Side-chain changes in a nanobody against PrtN

The starting design was a nanobody modelled against the pyocin activator protein PrtN from Pseudoalteromonas, resting on the target's helices and neighbouring loops. All structures and binding outcomes here came from computation, and none was measured.

Target sequence: MTANSDGSKDMYMLAEDFETQLLRLYGSPVLSGENLSTALGYSSLDAFRQAIHRKTVPVPLYTMENRRGRYAYVKDVADFLATMSHKQP

Starting nanobody: QVQLVESGGGLVQSGDSLRLSCTASGRISDFWSVGWYRQAPGKRRELVADIFVGGLIIYADSVKGRFTISRDNTKDTVYLQMNSLKPEDTAVYYCNAAKGFDDPGYWGKGTQVTVSS

Structure prediction before any mutation:
């Protein structure tokens, strides 16, 4: 089975488009706090914190020794958003 | 419950323009994503254009450069400006809004767009 070459290409192009837009919008290769929570689609920062605790956040999260909170790479968020662009009823 | 009502569809000639509107019964700014999908007979519903939080916008390759999505939060309305219409754009166009990534969201009843050659 040819591995959805057209579908994979569409997803790759969508993800690159999202990455470019996110970098332009936020000016940083990483997101954290309220910006990350909003970009991932959580209804509130509290909902995001609960998801972190339950380990249900749909992108890899990182910590830093001298900083509080969780960070995600814009690229990983962009990949996630690309997958959310294929909705069916 | 939020209701979405599409309008602006119709029968047009190839090369014409149409503008679709989708009005929400609630605040459209509260949604994580709002956008347009379409379904031709016998085909799967497919993405046309979406607006995500932060103003991120995506288009299907088949409509890029011809269609423009926008929204007016003061009117709780999402628009789809469709230029240079082709017969292959013929479909029922559906408005969709979702409150989060795992929310199937709300769908309108759809508006028919028919493009004759």
């Amino acid at each position: 089975m040819t591995a959805n070459s057209d579908g994979s290409k569409d997803m790759y192009m969508l993800a690159e488009d999202f990455e470019t837009q996110l970098l332009r919008l936020y000016g940083s290769p990483v997101l954290s706090g309220e910006n990350l929570s909003t970009a991932l689609g959580y209804s509130s920062l509290d909902a995001f914190r609960q998801a972190i605790h339950r380990k249900t956040v749909p992108v890899p999260l990182y910590t830093m020794e001298n900083r509080r909170g969780r960070y995600a790479y814009v690229k990983d968020v962009a990949d996630f958003l690309a997958t959310m662009s294929h909705k069916q009823p | 419950q939020v209701q979405l009502v599409e309008s602006g569809g119709g029968l047009v000639q190839s090369g014409d323009s149409l503008r679709l509107s989708c009005t929400a019964s609630g605040r459209i700014s509260d949604f994580w994503s709002v956008g347009w999908y379409r379904q031709a007979p016998g085909k799967r519903r497919e993405l046309v254009a979406d607006i995500f939080v932060g103003g991120l916008i995506i288009y299907a390759d088949s409509v890029k450069g011809r269609f423009t999505i926008s929204r007016d939060n003061t009117k709780d309305t999402v628009y789809l400006q469709m230029n240079s219409l082709k017969p292959e754009d013929t479909a029922v166009y559906y408005c969709n809004a979702a409150k989060g990534f795992d929310d199937p969201g709300y769908w309108g009843k759809g508006t028919q767009v028919t493009v004759s050659s």

Residues are numbered sequentially along each chain, without an antibody numbering scheme. In the binder's CDR1, Trp32 lay against the target's Leu40, Gly41, Phe80, Leu81 and Met84. CDR2 covered helical surface around the target's Phe18, while Phe101 of CDR3 reached the target's Tyr42, Pro58, Phe80 and Met84. Framework residues met the target's tail, from Ser85 to Pro89. Each mutant was built on, and compared with, the best design so far, called the template.

Bearing V53L+L56N+I58N, the binder was predicted to bind much less strongly. In the template's CDR2, Val53 touched the target's Thr38, Leu56 its Phe18 and Leu22, and Ile58 its Leu14, Asp17 and Phe18. The mutant had no reliable pose. Polar amides may have suited this largely oily surface poorly, although no single mutation could be blamed.

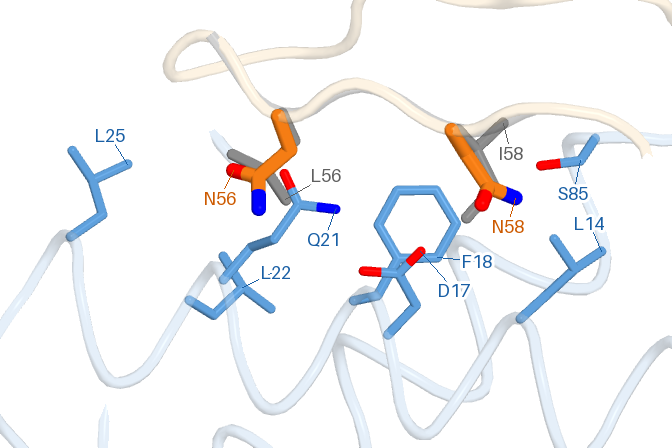
L56N and I58N laid onto the template's pose near the target's Leu14, Phe18 and Leu22, with old side chains gray, new ones orange and target residues blue. Throughout, dashed lines are the polar contacts of just the one model drawn; the description keeps to bonds found in a majority of the models.

For F52I+N96G+G100S, the predicted strength of binding shrank. The binder's Phe52 had rested on the target's Phe18 and Leu81, Asn96 had hydrogen-bonded to the target's Lys87, and Gly100 had grazed the target's Gly41. No dependable pose emerged, but losing either the aromatic ring or the hydrogen-bonding amide could have contributed.

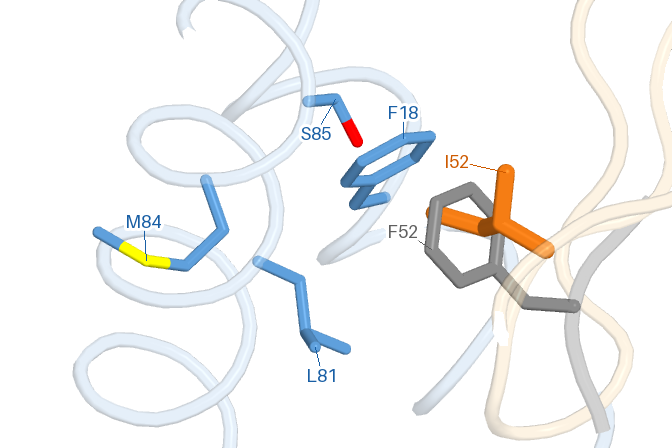
F52I with the target's Phe18, Leu81, Met84 and Ser85.

S33R+F52D+G54R was expected to weaken the complex greatly. The binder's Ser33 had hydrogen-bonded to the target's Lys87, and Gly54 had brushed the target's Leu25. The mutant's placement was uncertain. Plausibly, arginine at 33 repelled that lysine, and aspartate at 52 put a charge against the target's hydrophobic Phe18 and Leu81.

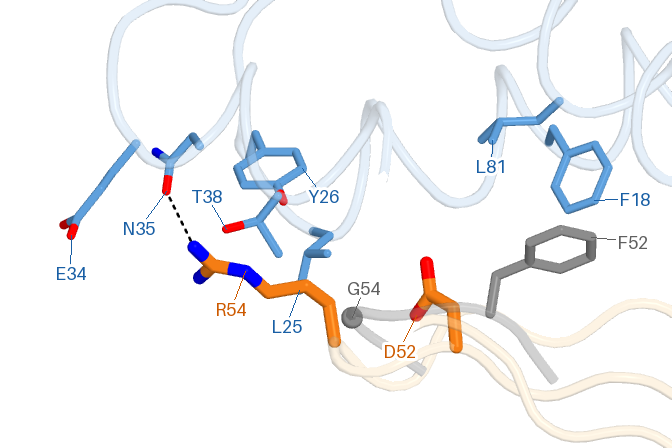
G54R and F52D among the target's Phe18, Leu25, Tyr26, Thr38 and Leu81.

With G54I alone, the binder was predicted to bind less strongly. A bulky, branched residue replaced the flexible CDR2 glycine beside the target's Leu25. Without a trustworthy pose, the contacts offered no explanation.

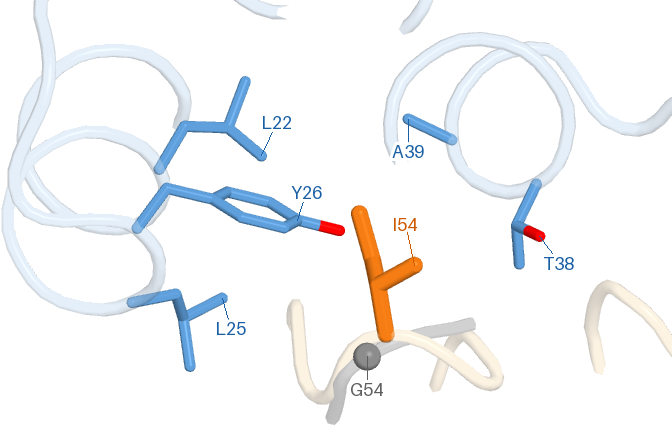
G54I near the target's Leu22, Leu25, Tyr26, Thr38 and Ala39.

For G54I+I58S+F101K, the predicted strength of binding grew greatly, and this mutant became the template. The binder's Ile54 now lay against the target's Thr38 and Ala39. Ser58 gave up the target's Leu14 and Asp17, kept Phe18 and hydrogen-bonded to Ser85. Lys101 no longer reached the target's Met84, but still covered Tyr42, Pro58 and Phe80, as the long hydrocarbon stem of a lysine can, and its backbone hydrogen-bonded to that of Gly41.

Elsewhere, the binder's Trp32 gained a hydrogen bond to the backbone of the target's Thr38, Asp50 gained one to the target's Ser85, and Tyr37 moved from the target's Ser85 and Lys87 to Pro89. The binder's Ser33 lost its bond to Lys87. Since G54I alone had been unfavorable, the gain seemed to need one or both accompanying mutations, perhaps through a slightly different seating of the binder.

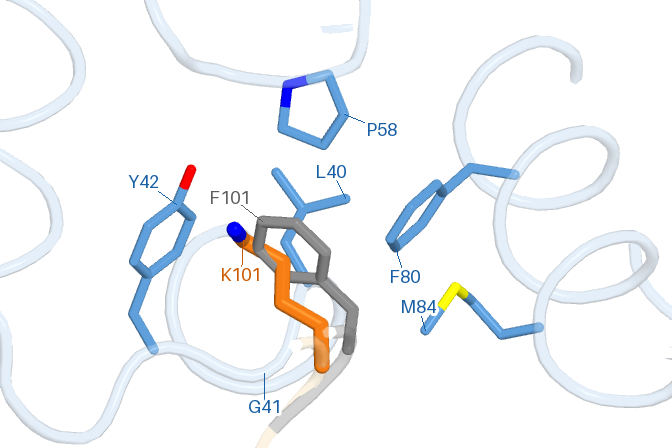
F101K with the target's Gly41, Tyr42, Pro58, Phe80 and Met84.

L56Y was expected to weaken the complex greatly. The binder's Leu56 had nestled against Phe18, Gln21 and Leu22 on a target helix. The mutant could not be placed with confidence, and tyrosine's large ring and polar hydroxyl probably fitted this spot poorly.

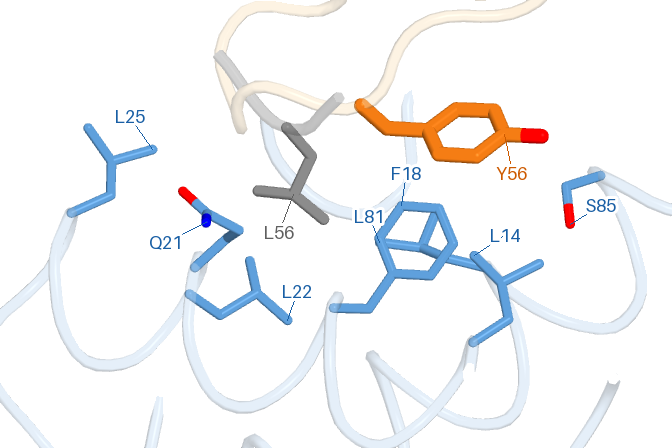
L56Y beside the target's Phe18, Gln21, Leu22 and Leu25.

Bearing I54V+L56Q+I57L, the binder was predicted to bind much less strongly, and no reliable pose emerged. Valine shortened the side chain that had reached the target's Thr38 and Ala39, and glutamine brought polarity toward the target's Phe18 and Leu22. The binder's Ile57 had bonded to the target's Gln21 through its backbone, which leucine could also offer. L56Q was a reasonable suspect, since every mutant lacking Leu56 had fared badly, but it was not isolated.

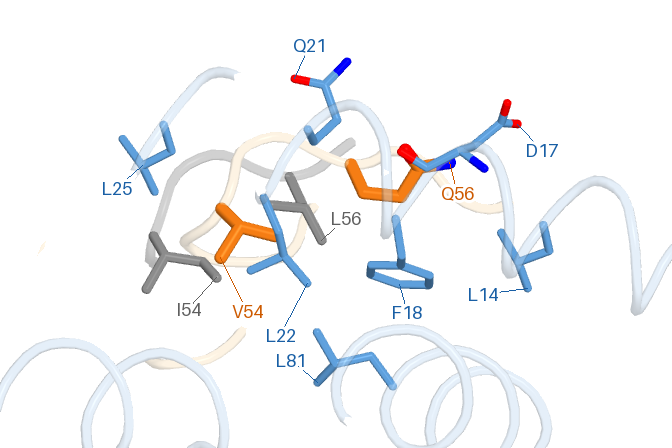
L56Q and I54V near the target's Phe18, Gln21, Leu22 and Leu25.

For F52T, the predicted strength of binding shrank sharply. The binder's Phe52 had spanned the target's Phe18, Leu81 and Ser85. The mutant's pose was unresolved, but a small, polar threonine presumably could not fill the ring's space between the helices.

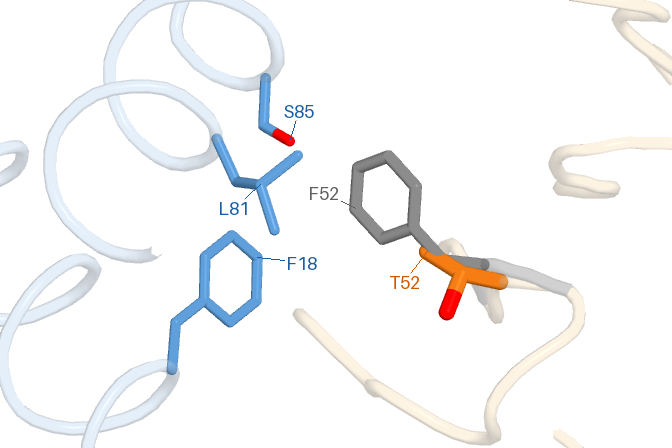
F52T with the target's Phe18, Leu81 and Ser85.

S58V was expected to weaken the complex. Valine still touched the target's Phe18 but had no hydroxyl to bond with the target's Ser85. The binder's Asp50 also lost its bond to Ser85, while Phe52 lost contact with the target's Phe18 and Trp32 with its Phe80. This suggested that serine supported a small polar network and helped seat its neighbours.

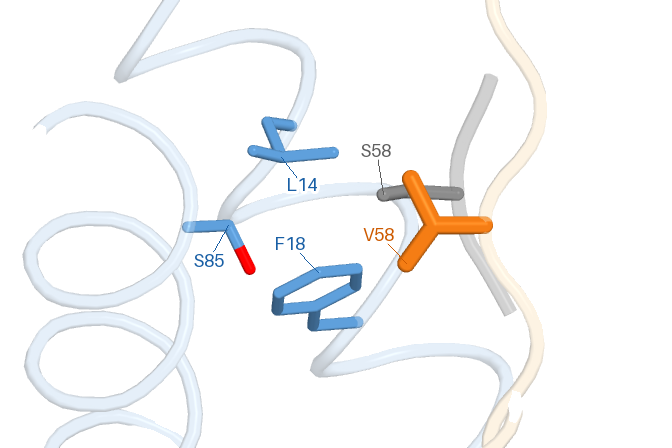
S58V beside the target's Leu14, Phe18 and Ser85.

With G100E, the binder was predicted to bind much less strongly. Its Gly100 had only skimmed the target's Gly41, and the mutant had no dependable pose. Glutamate may have crowded this close approach, or restricted the CDR3 backbone next to the hydrogen bond made by Lys101.

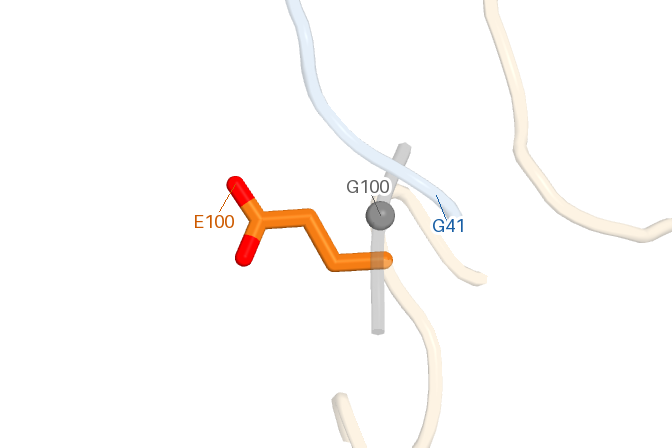
G100E laid onto the template's pose, with the target's Gly41.

For F31L, the predicted strength of binding grew, and the mutation was carried forward. Neither residue at this CDR1 position touched the target consistently, so contacts did not explain the gain. An indirect effect on the neighbouring Trp32 was possible.

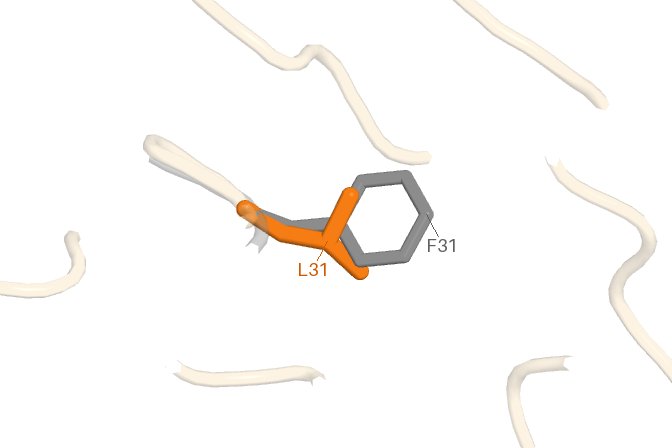
F31L, with no target residue close enough to be drawn.

A98Q was expected to leave the strength of the complex about unchanged, and it was not kept. Neither side chain at this CDR3 position made lasting contact with the target. The binder's Trp32 lost its bond to the backbone of the target's Thr38, and Lys101 lost touch with the target's Phe80, at no clear cost.

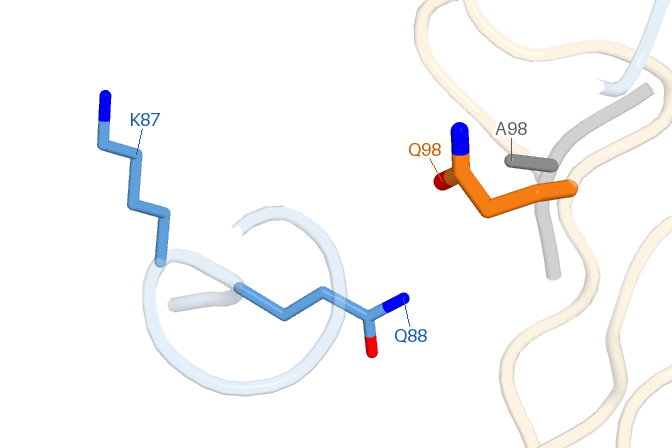
A98Q with the target's Lys87 and Gln88.

Bearing W32F+S33Q+V53H, the binder was predicted to bind less strongly. Its Trp32 had hydrogen-bonded to the backbone of the target's Thr38 and Ala39. Phenylalanine, which lacks the indole NH, kept most of the packing but lost those bonds and the target's Phe80. The binder's Lys101 also lost its backbone bond to the target's Gly41. In exchange, Gln33 bonded to the backbone of the target's Met84, Phe52 touched that methionine, and His53 sat more fully on the target's Thr38. Losing tryptophan was the likeliest cause, though it was not tested alone.

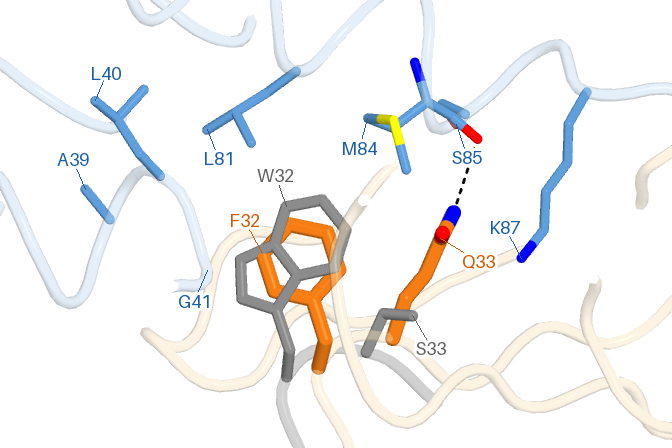
W32F and S33Q among the target's Ala39, Leu40, Gly41, Leu81, Met84 and Lys87.

For I57T, the predicted strength of binding persisted at about the same level, and the template was retained. Both residues hydrogen-bonded to the target's Gln21 through the binder's backbone, which probably explained why the exchange mattered little.

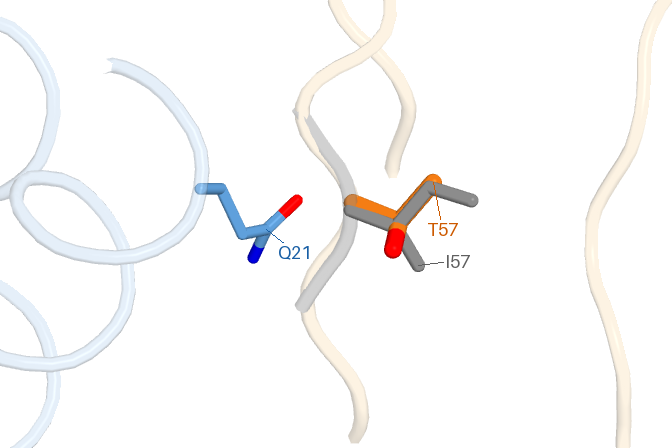
I57T beside the target's Gln21.

I54D+S58A+K101P was expected to weaken the complex greatly. No reliable pose emerged, and each mutation offered a possible cause. Aspartate put a charge where isoleucine had met the target's Thr38 and Ala39, and alanine removed the hydroxyl that bonded to the target's Ser85. Proline, rigid and lacking a backbone NH, may have disrupted the pairing with the target's Gly41.

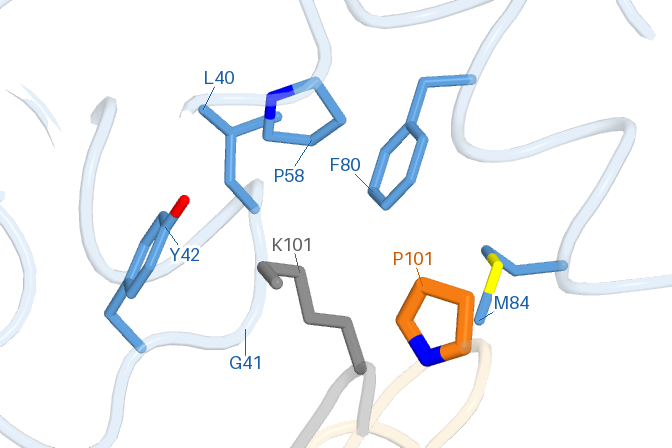
K101P laid onto the template's pose near the target's Gly41, Tyr42, Pro58 and Phe80.

With S33L, the binder was predicted to bind more strongly, and this mutant became the template. Ser33 no longer had a regular partner, whereas leucine lightly touched the target's Met84. A little extra hydrophobic cover may have helped, although so faint a contact was at most a partial explanation.

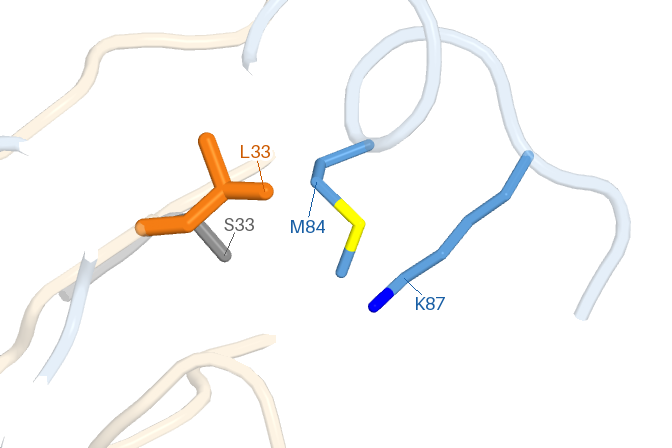
S33L with the target's Met84 and Lys87.

For F52L, the predicted strength of binding shrank. Leucine kept the target's Phe18 and Leu81 but no longer reached Met84 or Ser85. Being hydrophobic was apparently not enough, and the breadth of the ring seemed to matter, consistent with the other replacements at this position.

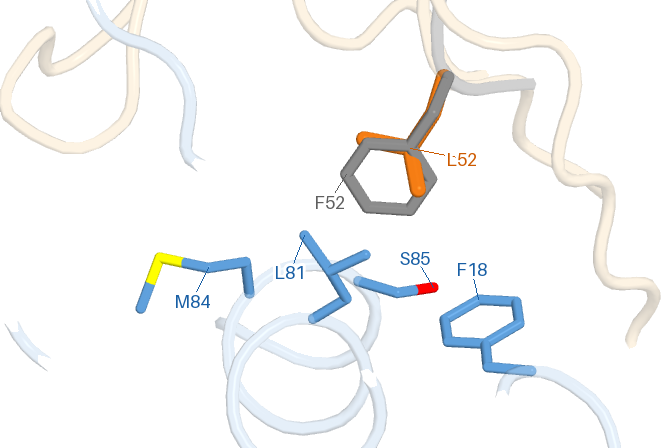
F52L among the target's Phe18, Leu81, Met84 and Ser85.

The best design overall carried F31L+S33L+G54I+I58S+F101K. It had a confidently modelled interface and was predicted to bind much more strongly than the starting nanobody.

Final nanobody: QVQLVESGGGLVQSGDSLRLSCTASGRISDLWLVGWYRQAPGKRRELVADIFVIGLISYADSVKGRFTISRDNTKDTVYLQMNSLKPEDTAVYYCNAAKGKDDPGYWGKGTQVTVSS

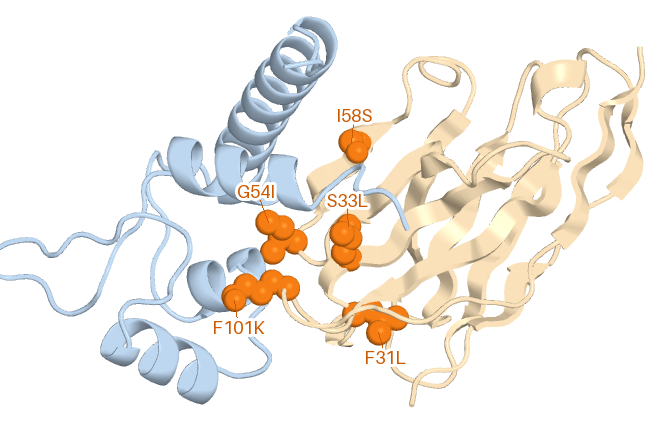
The whole final complex, with the target pale blue, the binder pale orange and side chains that differ from the start shown as orange spheres.

The predictions favored a binder that covered the target's hydrophobic helical surface and made hydrogen bonds around its edges. At binder position 52, they favored phenylalanine spanning the target's Phe18, Leu81 and Met84, and at 56, leucine against its Phe18 and Leu22. Tryptophan at 32 appeared to suit the patch around the target's Leu40 and Phe80 while also bonding to the backbone of Thr38 and Ala39. Serine at 58, alongside the binder's Asp50, gave the target's Ser85 polar partners. Isoleucine at 54, on the target's Thr38 and Ala39, and lysine at 101, along its Gly41, Tyr42 and Pro58, were favored as a set with that serine. Leucine was preferred at 31 and 33 for less certain reasons, while 57 and 98 each tolerated a polar replacement.

The predictions argued against smaller or polar residues at binder position 52, tyrosine at 56, valine in place of Ser58 and glutamate at 100. More tentatively, because the evidence came from combined mutations, they also disfavored amides at 56, charges at 54, proline at 101 and the loss of Trp32.